# Fitting an antibody to a mixed aromatic and charged surface

A site that mixes exposed aromatic rings with charges of both signs poses a chemical problem: a binder must cover the nonpolar patches without burying a charge that has no partner. The target here, a CAP-Gly domain-containing protein from Micromonosporaceae (possibly a single domain of it), presents such a site to an antibody Fv.

Target sequence: MDRDDADRYPYRDRDLERVRPSELRVGDLVAHAGPAGSRMYCGDPVTFVAWAGFDPTWNCDTYRVEYRARWGEGYFVNPDRMHVYRVKTASEA

Starting Fv: VH: EVQLVQSGAEVKKPGESLKISCQAFGYIFEFYPLEWIRQMPGQGLEWIGLISPDSSDTNYNENFKGQATLSADKSSSTAYLQWSSLKASDTAMYFCARWDLYYGYTRVAQYWGQGTMVTVSS VL: DVVMTQTPLSLPVTPGEPASISCTSGQSLVYYDGDTLLHWYLQKPGQSPKLLIYKVSNRDSGVPDRFSGSGSGTDFTLKISRVEAEDVGVYFCSQSLFAPYTFGQGTKLEIK

Backbone model:
């Protein structure tokens, strides 16, 4: 494991919690995986969350989530049953 | 390294049941949906269904409801396909596959197991 | 089920020449984020399928730039600018918007 990788991807499995896209709030750190197979993660702050439509295949709503990463702005649109992960302890700070 | 390792080939008689496995390595098993796809001899690919290992939520091809059952064991990072009452027409190579990105809603099978050949003959 | 129709089903090609494979879907594959959930896979002889192109035109990591995808609506094309011997196999288009997810019948590319 490269030390630069550990600095860029400081979180591990135990630091993450599973959430629905609809449960994300602005300021939450949404997790992104580092190098494939490393089980290391960064946390990118959520900047926007909104309803994006109903997915009839998943039979649930979808949500657009925008976030700020080291490389720039990013986003995803996921059905609410397709869970994502955020870094624990955002609410305790 | 992401890797999906499937159980070995099986020879079955009509009416028997099947349980094949797909063990995941090199990533967090719970983070990615895993799907099963089969390929009958001389034919194309047929989607069986999908499981979210963290919740055990499933989405089945309607043609296989009542026959196929998907399950996952988080402690062993292993997904299972069970098939009740096999027919000769169920002879196929069975693949497990993992979706590419857990963000961005791509639903693409980026990593595939090596396949499990299941032969059903009388 | 959304029907995916590929043409041709058999594609003999001389090495170094271009190849083109057509895929037509029975419905629009555009999702709420504006992306089109149409993908291409290659199954080389004796191997599992491998992702080539996702969301119409994006090459998977390690896929040579001689492969390109295009299309819109319900009509899609995979092109190989110059076919090489390693490109032999069966090409499948696939949709992942509507369950059951479905595949084209496959196009067998062969060197003649």
């Amino acid at each position: 494991m490269d030390r630069d990788d550990a600095d860029r991807y400081p979180y591990r499995d135990r630091d993450l919690e599973r959430v629905r896209p609809s449960e994300l709030r602005v300021g939450d750190l949404v997790a992104h995986a580092g190098p494939a197979g490393s089980r290391m993660y960064c946390g990118d702050p959520v900047t926007f969350v909104a309803w994006a439509g109903f997915d009839p295949t998943w039979n649930c709503d979808t949500y657009r989530v925008e976030y700020r990463a080291r490389w720039g702005e990013g986003y995803f649109v996921n059905p609410d049953r397709m869970h994502v992960y955020r870094v624990k302890t955002a609410s305790e700070a | 390294e992401v890797q999906l390792v499937q159980s070995g080939a099986e020879v079955k008689k009509p009416g028997e049941s099947l349980k094949i496995s797909c063990q995941a390595f090199g990533y967090i098993f719970e983070f990615y949906p895993l799907e099963w796809i089969r390929q009958m001899p001389g034919q194309g690919l047929e989607w069986i269904g999908l499981i979210s290992p963290d919740s055990s939520d499933t989405n089945y091809n309607e043609n296989f409801k009542g026959q196929a059952t998907l399950s996952a064991d988080k402690s062993s990072s292993t997904a299972y396909l069970q098939w009740s009452s096999l027919k000769a027409s169920d002879t196929a190579m069975y693949f497990c596959a993992r979706w590419d990105l857990y963000y961005g809603y791509t639903r693409v099978a980026q990593y595939w197991g090596q396949g499990t050949m299941v032969t059903v003959s009388s | 089920d959304v029907v995916m129709t590929q043409t041709p089903l058999s594609l003999p090609v001389t090495p170094g020449e271009p190849a083109s494979i057509s895929c037509t879907s029975g419905q629009s594959l555009v999702y709420y984020d504006g992306d089109t959930l149409l993908h291409w896979y290659l199954q080389k002889p004796g191997q599992s399928p491998k992702l080539l192109i996702y969301k119409v035109s994006n090459r998977d990591s390690g896929v040579p730039d001689r492969f390109s995808g295009s299309g819109s609506g319900t009509d899609f094309t995979l092109k190989i600018s110059r076919v090489e011997a390693e490109d032999v196999g069966v090409y499948f288009c696939s949709q992942s918007l509507f369950a059951p997810y479905t595949f084209g019948q496959g196009t067998k590319l062969e060197i003649k």

All structures and outcomes below express a computational view of the interface, and none comes from an experiment. Numbering is sequential along each chain. Antibody residues carry the prefix VH or VL, and residues without a prefix belong to the target. Each variant is made from and compared with the parent, the best design so far.

## Variant 1: VL Y31L + VL L97F

In the starting Fv, VL Y31 in CDR-L1 lies against D55 and hydrogen bonds to it, while VL L97 in CDR-L3 bonds through its backbone to T57. Predicted binding is essentially unchanged, and the parent is kept.

VL L31 has no steady partner, but VL F97 retains the backbone bond, which needs no particular side chain. VH E30 gains a salt bridge with R39, and VL A99 a backbone bond to T57. Either the tyrosine's bond is dispensable or these gains offset its loss.

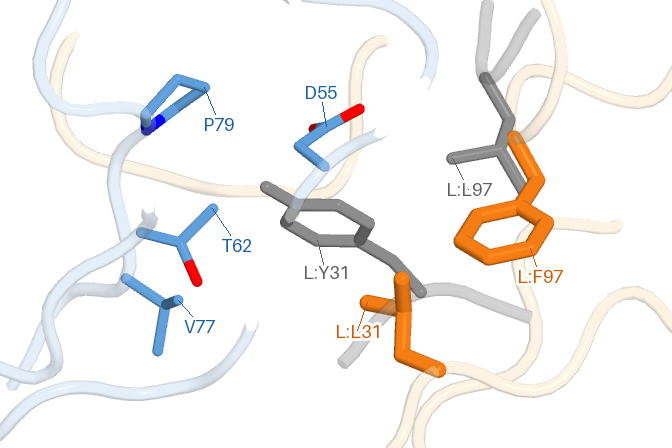
VL Y31L + VL L97F near D55, T62, V77 and P79, with old side chains in gray, new ones in orange and target residues in blue. In every panel, a dashed line is a polar contact in that particular model; a bond that most other predictions lack is treated as absent in the text.

## Variant 2: VH F31W + VH G104N

VH F31 in CDR-H1 rests against L16, Y41 and Y85, and VH G104 in CDR-H3 grazes F76 and N78. The pair is predicted to stabilize the complex, and this variant becomes the parent.

VH W31 keeps both tyrosines and exchanges L16 for A31, while VH N104 only brushes Y75. VH E30 also pairs with R39. The larger indole plausibly covers the aromatic patch better, although the effects of the two changes cannot be separated.

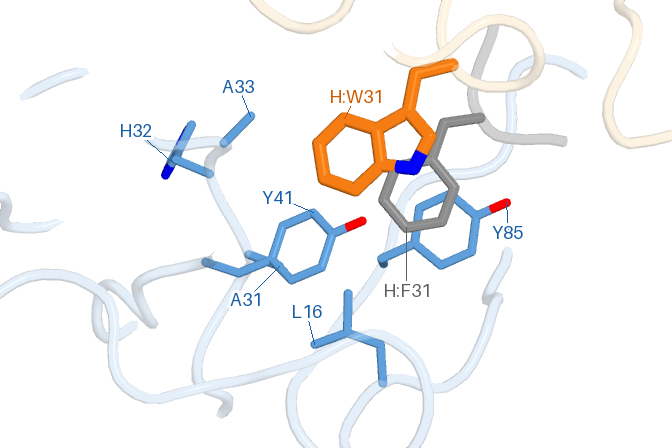
VH F31W among L16, A31, Y41 and Y85.

## Variant 3: VH E30K + VL Y31K

VH E30 in CDR-H1 forms the salt bridge with R39, and VL Y31 hydrogen bonds to D55. With lysine at both positions, the Fv is predicted to bind far worse, so the parent stays.

No reliable binding geometry emerges, leaving no new contacts to inspect. Repulsion between VH K30 and R39 is a reasonable suspicion, but the VL lysine may also contribute.

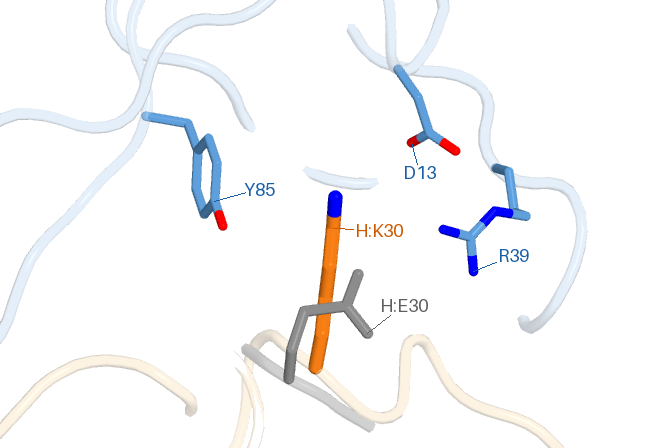
VH E30K with D13, R39 and Y85.

## Variant 4: VH D57L + VH Y103Q

VH D57 in CDR-H2 makes only glancing contact with W58 and R81. VH Y103 in CDR-H3 sits against V30, H32, F76 and V84 and bonds to the backbones of A31 and Y85. Predicted binding is improved, and both changes are carried forward.

VH L57 now packs against W58 and R81, probably because leucine suits an indole and an arginine's aliphatic stem better than a carboxylate does. VH Q103 trades the ring's contacts for a hydrogen bond to H32. VL Y101 gains a bond to T57, while VL D33, VL L97 and VL A99 lose contacts. A long list of contacts evidently need not make a residue indispensable.

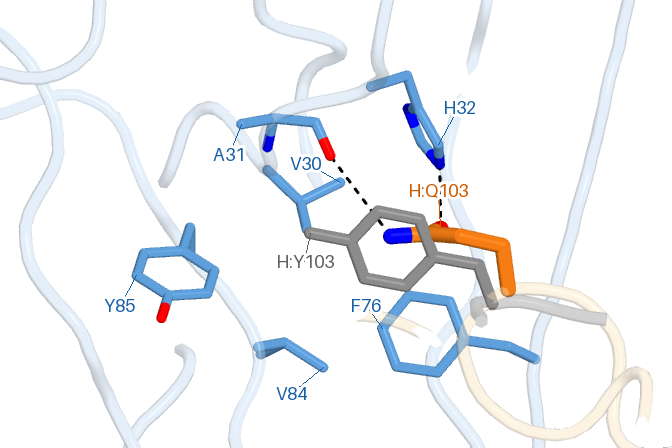
VH Y103Q beside V30, H32, F76 and V84.

## Variant 5: VH W31Y + VL D33N

VH W31 now spans A31, A33, Y41 and Y85, whereas VL D33 in CDR-L1 has no steady partner. The changes are predicted to be strongly deleterious and are discarded.

VH Y31 keeps both tyrosines and adds a hydrogen bond to Y41, but loses the alanines. VL N33 remains unengaged. The likelier cause is the loss of nonpolar coverage, which a new hydrogen bond may not repay.

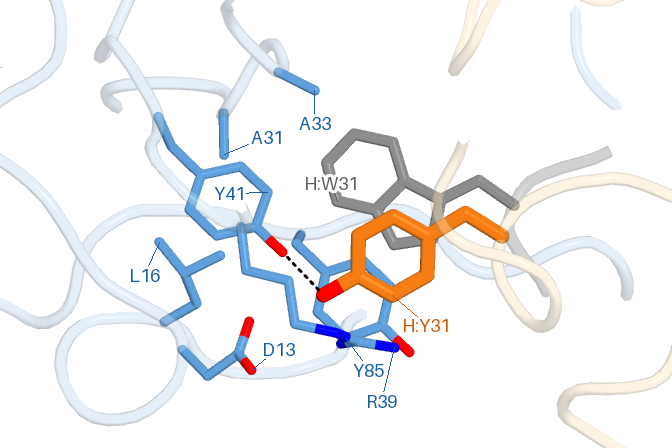
VH W31Y with A31, A33, Y41 and Y85.

## Variant 6: VH Y102E + VH N104L

Both CDR-H3 residues touch the target lightly, VH Y102 at A31, H83, V84 and Y85, and VH N104 at F76. Predicted binding is sharply reduced, and the parent is retained.

VH E102 finds no lasting contact, VH L104 just reaches M82, and the Fv shifts on the target. VL Y32 gains a bond to the F54 backbone as VL Y101 loses its bond to T57. The original residues may help position the loop despite their light contacts.

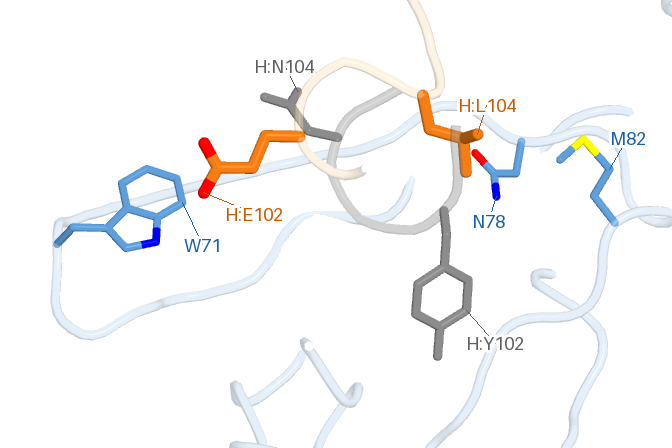
VH Y102E + VH N104L near W71, N78 and M82, with the parent superimposed on the new pose.

## Variant 7: VH G26D + VH L57Y

VH G26 in CDR-H1 skims A36 and G37, and VH L57 lies against W58 and R81. This combination is predicted to be neutral and is not adopted.

VH D26 makes a backbone-to-backbone hydrogen bond with G37. VH Y57 preserves the leucine's packing and bonds to the backbones of T57 and W58. VH S52, VL Y32 and VL D33 gain contacts, while VL Y101 loses its bond. The added interactions bring no clear benefit, perhaps because polar groups must shed water to form them.

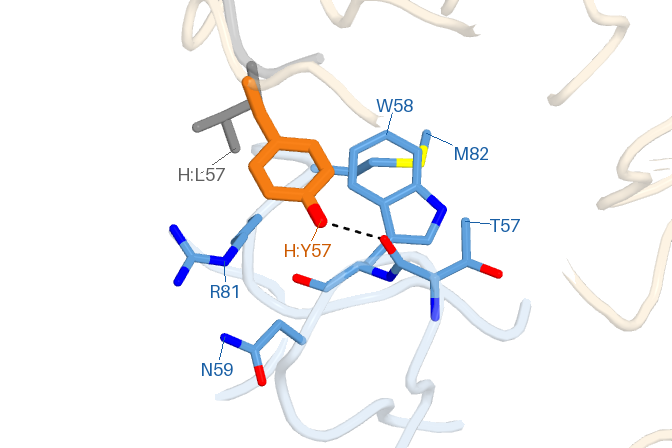
VH L57Y beside T57, W58 and R81.

## Variant 8: VH W31Y + VH L101N

VH W31 covers A31, A33, Y41 and Y85, and VH L101 in CDR-H3 leans on M82. Together the changes are predicted to destabilize the complex greatly, so neither is kept.

VH Y31 again bonds to Y41 and loses both alanines, and VH N101 lets go of M82. New contacts from VH Y105 to W58 and VL D33 to V77 do not compensate. The resemblance to variant 5 points toward the missing indole, though neither variant tests it alone.

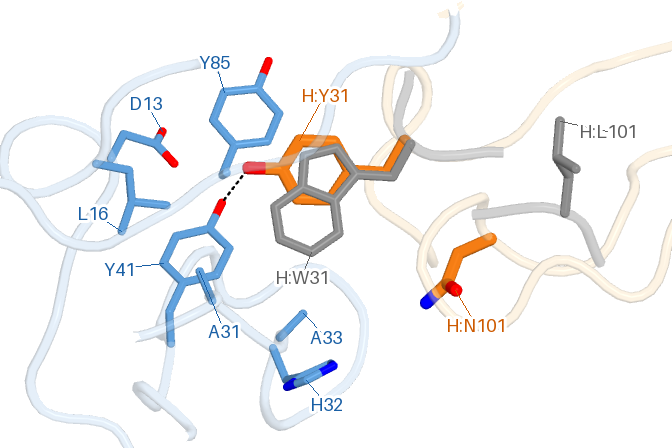
VH W31Y + VH L101N, with A31, A33, Y41 and Y85 drawn.

## Variant 9: VH L57N + VH N104G

VH L57 contacts W58 and R81, while VH N104, which here reverts to glycine, grazes F76. The variant is predicted to bind worse, and the parent stands.

VH N57 hydrogen bonds to the side chain and backbone of R81 but no longer covers W58. The VH G104 backbone bonds to N78, and VL Y101 loses its bond to T57. Hydrogen bonds again seem a poor substitute for nonpolar packing, although a more flexible CDR-H3 could also be responsible.

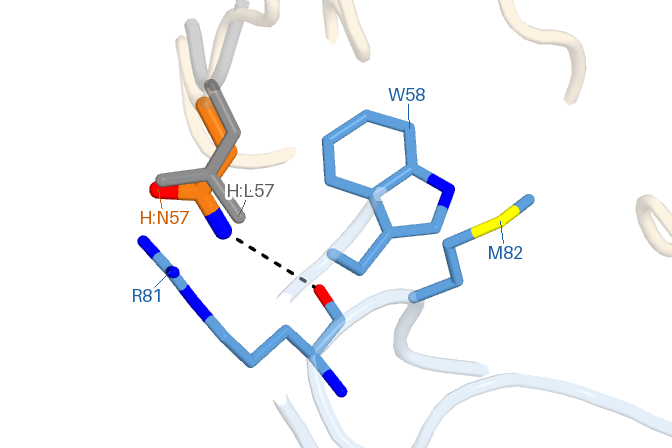
VH L57N near W58, R81 and M82.

## Variant 10: VH D54E + VL Y101R

VH D54 in CDR-H2 lies against R18 in a salt bridge and hydrogen bonds to Y85. VL Y101 in CDR-L3 bonds to T57. These changes are predicted to impair binding and are dropped.

VH E54 retains the aspartate's interactions and adds packing against Y85. VL R101 has no steady contact, although VL A99 now touches T57. Losing the tyrosine is the more visible cost, but the longer glutamate might also fit less comfortably.

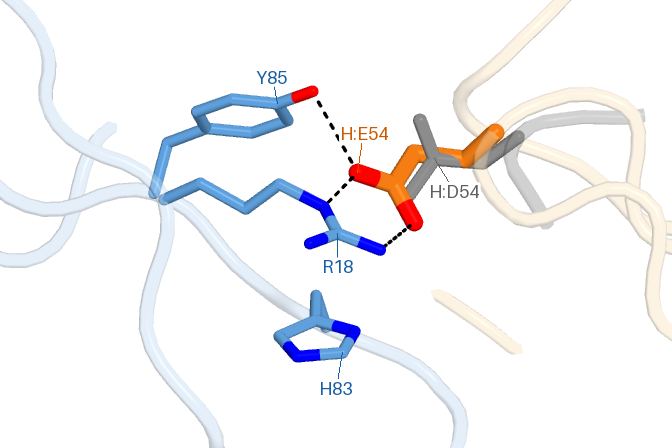
VH D54E with R18, H83 and Y85.

## Variant 11: VH I28D + VH L57Y

VH I28 in CDR-H1 rests on R39 and Y41, and VH L57 on W58 and R81. Predicted binding is greatly reduced, leaving the parent in place.

VH Y57 makes the same contacts as in the neutral variant 7, which directs suspicion to VH D28. Its carboxylate gives up the isoleucine's packing and sits near the like charge of D13. The Fv shifts, gaining some contacts but breaking the links from VH E30 to R39, VH D54 to Y85 and VL Y101 to T57.

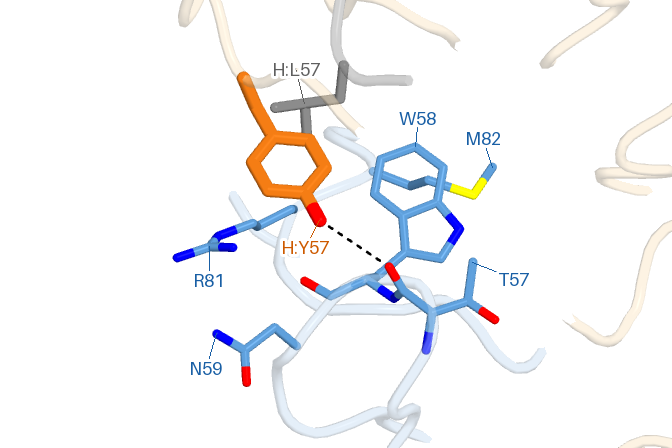
VH L57Y with T57, W58, R81 and M82.

## Variant 12: VH L101N + VH Y105T

In CDR-H3, VH L101 touches M82 and VH Y105 lies against P79. The pair is predicted to be beneficial, and the variant becomes the parent.

VH N101 has no steady partner, and VH T105 only brushes V77, so their own contacts do not explain the result. Elsewhere, VH Y102 settles against A33, and VL L97 meets P56 and regains its backbone bond to T57. Less bulk may let neighboring residues seat better. The presence of VH L101N here also strengthens the case against VH W31Y in variant 8.

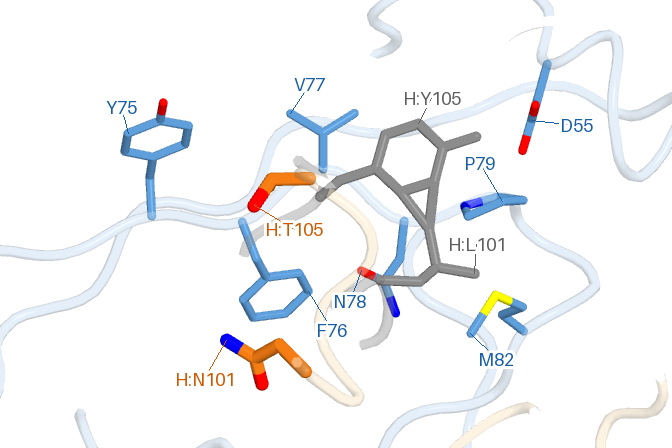
VH L101N + VH Y105T near V77, P79 and M82.

## Variant 13: VH I28R + VH Q103H

VH I28 packs against R39 and Y41, while VH Q103 bonds to H32 and touches F76. The changes are predicted to destabilize the complex and are not retained.

VH H103 keeps both partners. VH R28 preserves the packing, bonds to Y41 and forms a salt bridge with D13, but also brings positive charge close to R39. VH D54 and VH S55 gain contacts, and VL L97 loses P56. Between D13 and R39, a charge of either sign probably meets some repulsion.

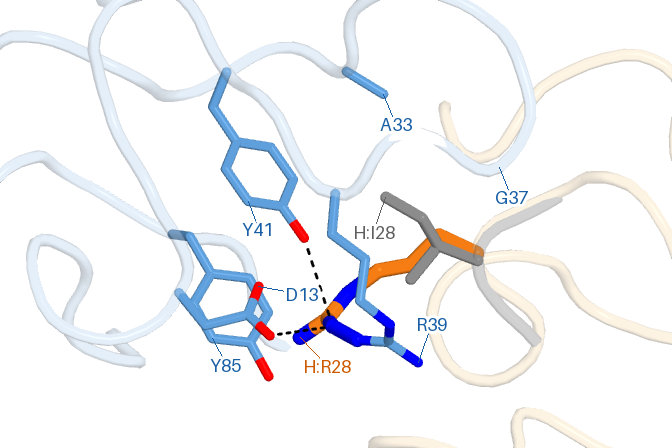
VH I28R among D13, R39 and Y41.

## Variant 14: VH I28Y + VH R107H

VH I28 contacts R39 and Y41, and VH R107 in CDR-H3 forms a salt bridge with D55 and a hydrogen bond to T57. This variant is predicted to bind much worse than the parent, which is kept.

VH Y28 reaches only R39, and VH H107 holds neither of the arginine's partners. VH W31 and VH Y102 lose A33, and VL Y32 loses A52. Histidine, shorter and mostly uncharged, is probably a poor partner for D55, though the bulky tyrosine may share the blame.

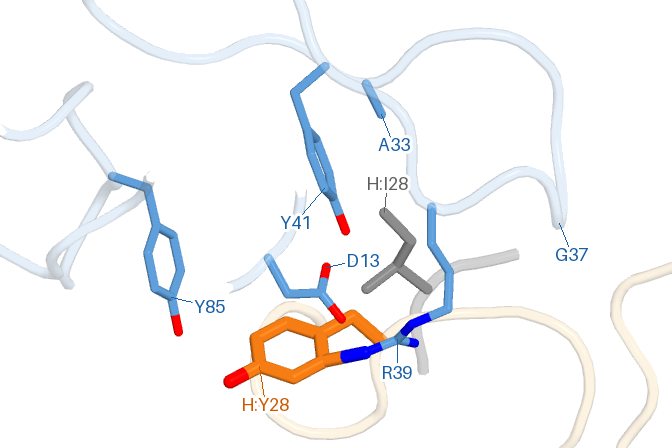
VH I28Y near D13, A33, R39 and Y41.

## Variant 15: VH E30L + VL Y32L

VH E30 pairs with R39, and VL Y32 in CDR-L1 lies across A52, G53, T62 and V77. The two leucines are predicted to be deleterious, so the parent remains.

VH L30 makes no steady contact, and VL L32 loses A52. VH W31 and VH N104 gain interactions, while VH P33, VH R107 and VL L97 lose some. The missing salt bridge and the smaller packing surface are both plausible costs.

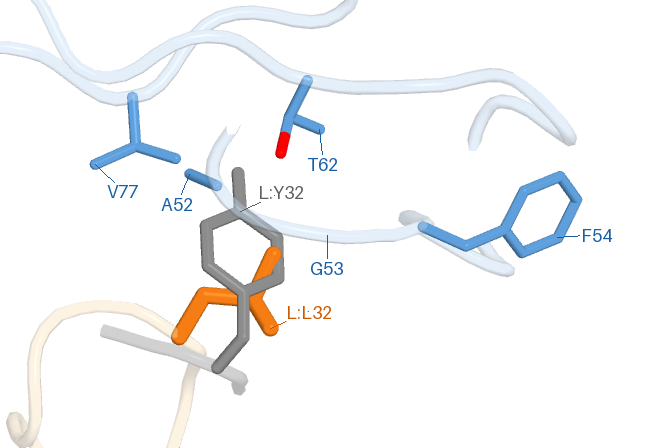
VL Y32L beside A52, G53, T62 and V77.

## Variant 16: VH W31Y + VL A99E

VH W31 covers A31, A33, Y41 and Y85, and VL A99 in CDR-L3 lightly touches T57. The combination is predicted to impair binding severely and is set aside.

The complex is too uncertain for contacts to be assigned. The outcome agrees with the other VH W31Y variants, although a new carboxylate near T57 could add its own penalty.

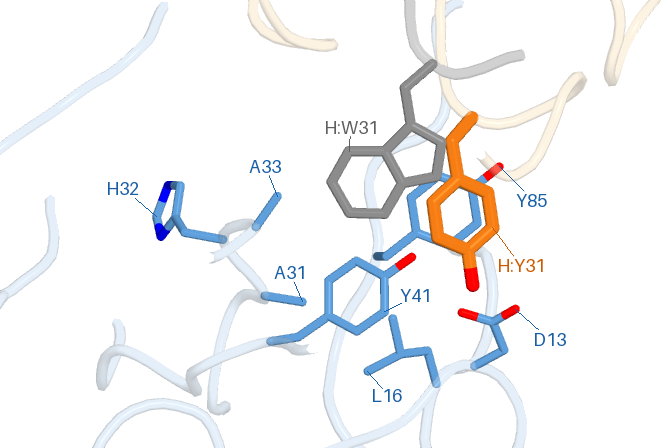
VH W31Y with L16, A31, A33, Y41 and Y85.

## The resulting Fv

The best design is variant 12, which carries VH F31W + D57L + L101N + Y103Q + G104N + Y105T and an unchanged VL. It is predicted to bind far better than the starting Fv, and its interface is modelled with confidence.

Final Fv: VH: EVQLVQSGAEVKKPGESLKISCQAFGYIFEWYPLEWIRQMPGQGLEWIGLISPDSSLTNYNENFKGQATLSADKSSSTAYLQWSSLKASDTAMYFCARWDNYQNTTRVAQYWGQGTMVTVSS VL: DVVMTQTPLSLPVTPGEPASISCTSGQSLVYYDGDTLLHWYLQKPGQSPKLLIYKVSNRDSGVPDRFSGSGSGTDFTLKISRVEAEDVGVYFCSQSLFAPYTFGQGTKLEIK

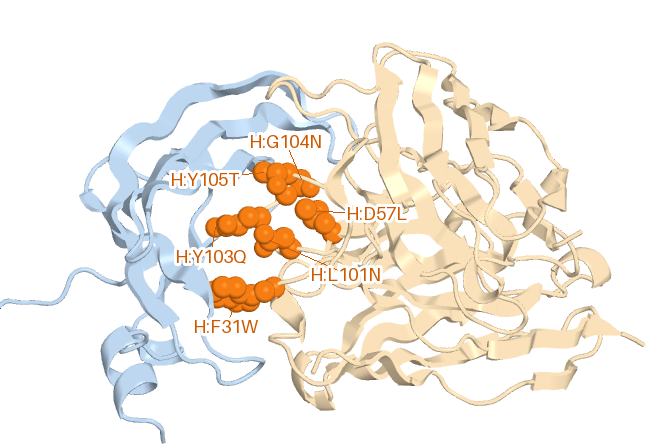
The final complex, with the target in pale blue, the Fv in pale orange and side chains that differ from the start as orange spheres.

## What this target wants from a binder

Because the changes come in pairs, preferences at single positions remain inferences. The predictions favor nonpolar coverage of two patches. Tryptophan at VH 31 spans A31, A33, Y41 and Y85, with an uncharged isoleucine nearby at VH 28. Leucine at VH 57, where tyrosine also seems tolerated, joins VH L50 and VH W99 around W58.

Around these patches, the predictions favor matched charges: VH E30 with R39, VH D54 with R18 and VH R107 with D55. They also favor tyrosines at VH 102, VL 32 and VL 101, and modest, neutral polar side chains at VH 101, 103, 104 and 105.

The changes to avoid, by the same predictions, are a smaller ring at VH 31, a charge of either sign at VH 28, the removal of an established salt bridge, and new hydrogen bonds bought at the cost of packing on either aromatic patch.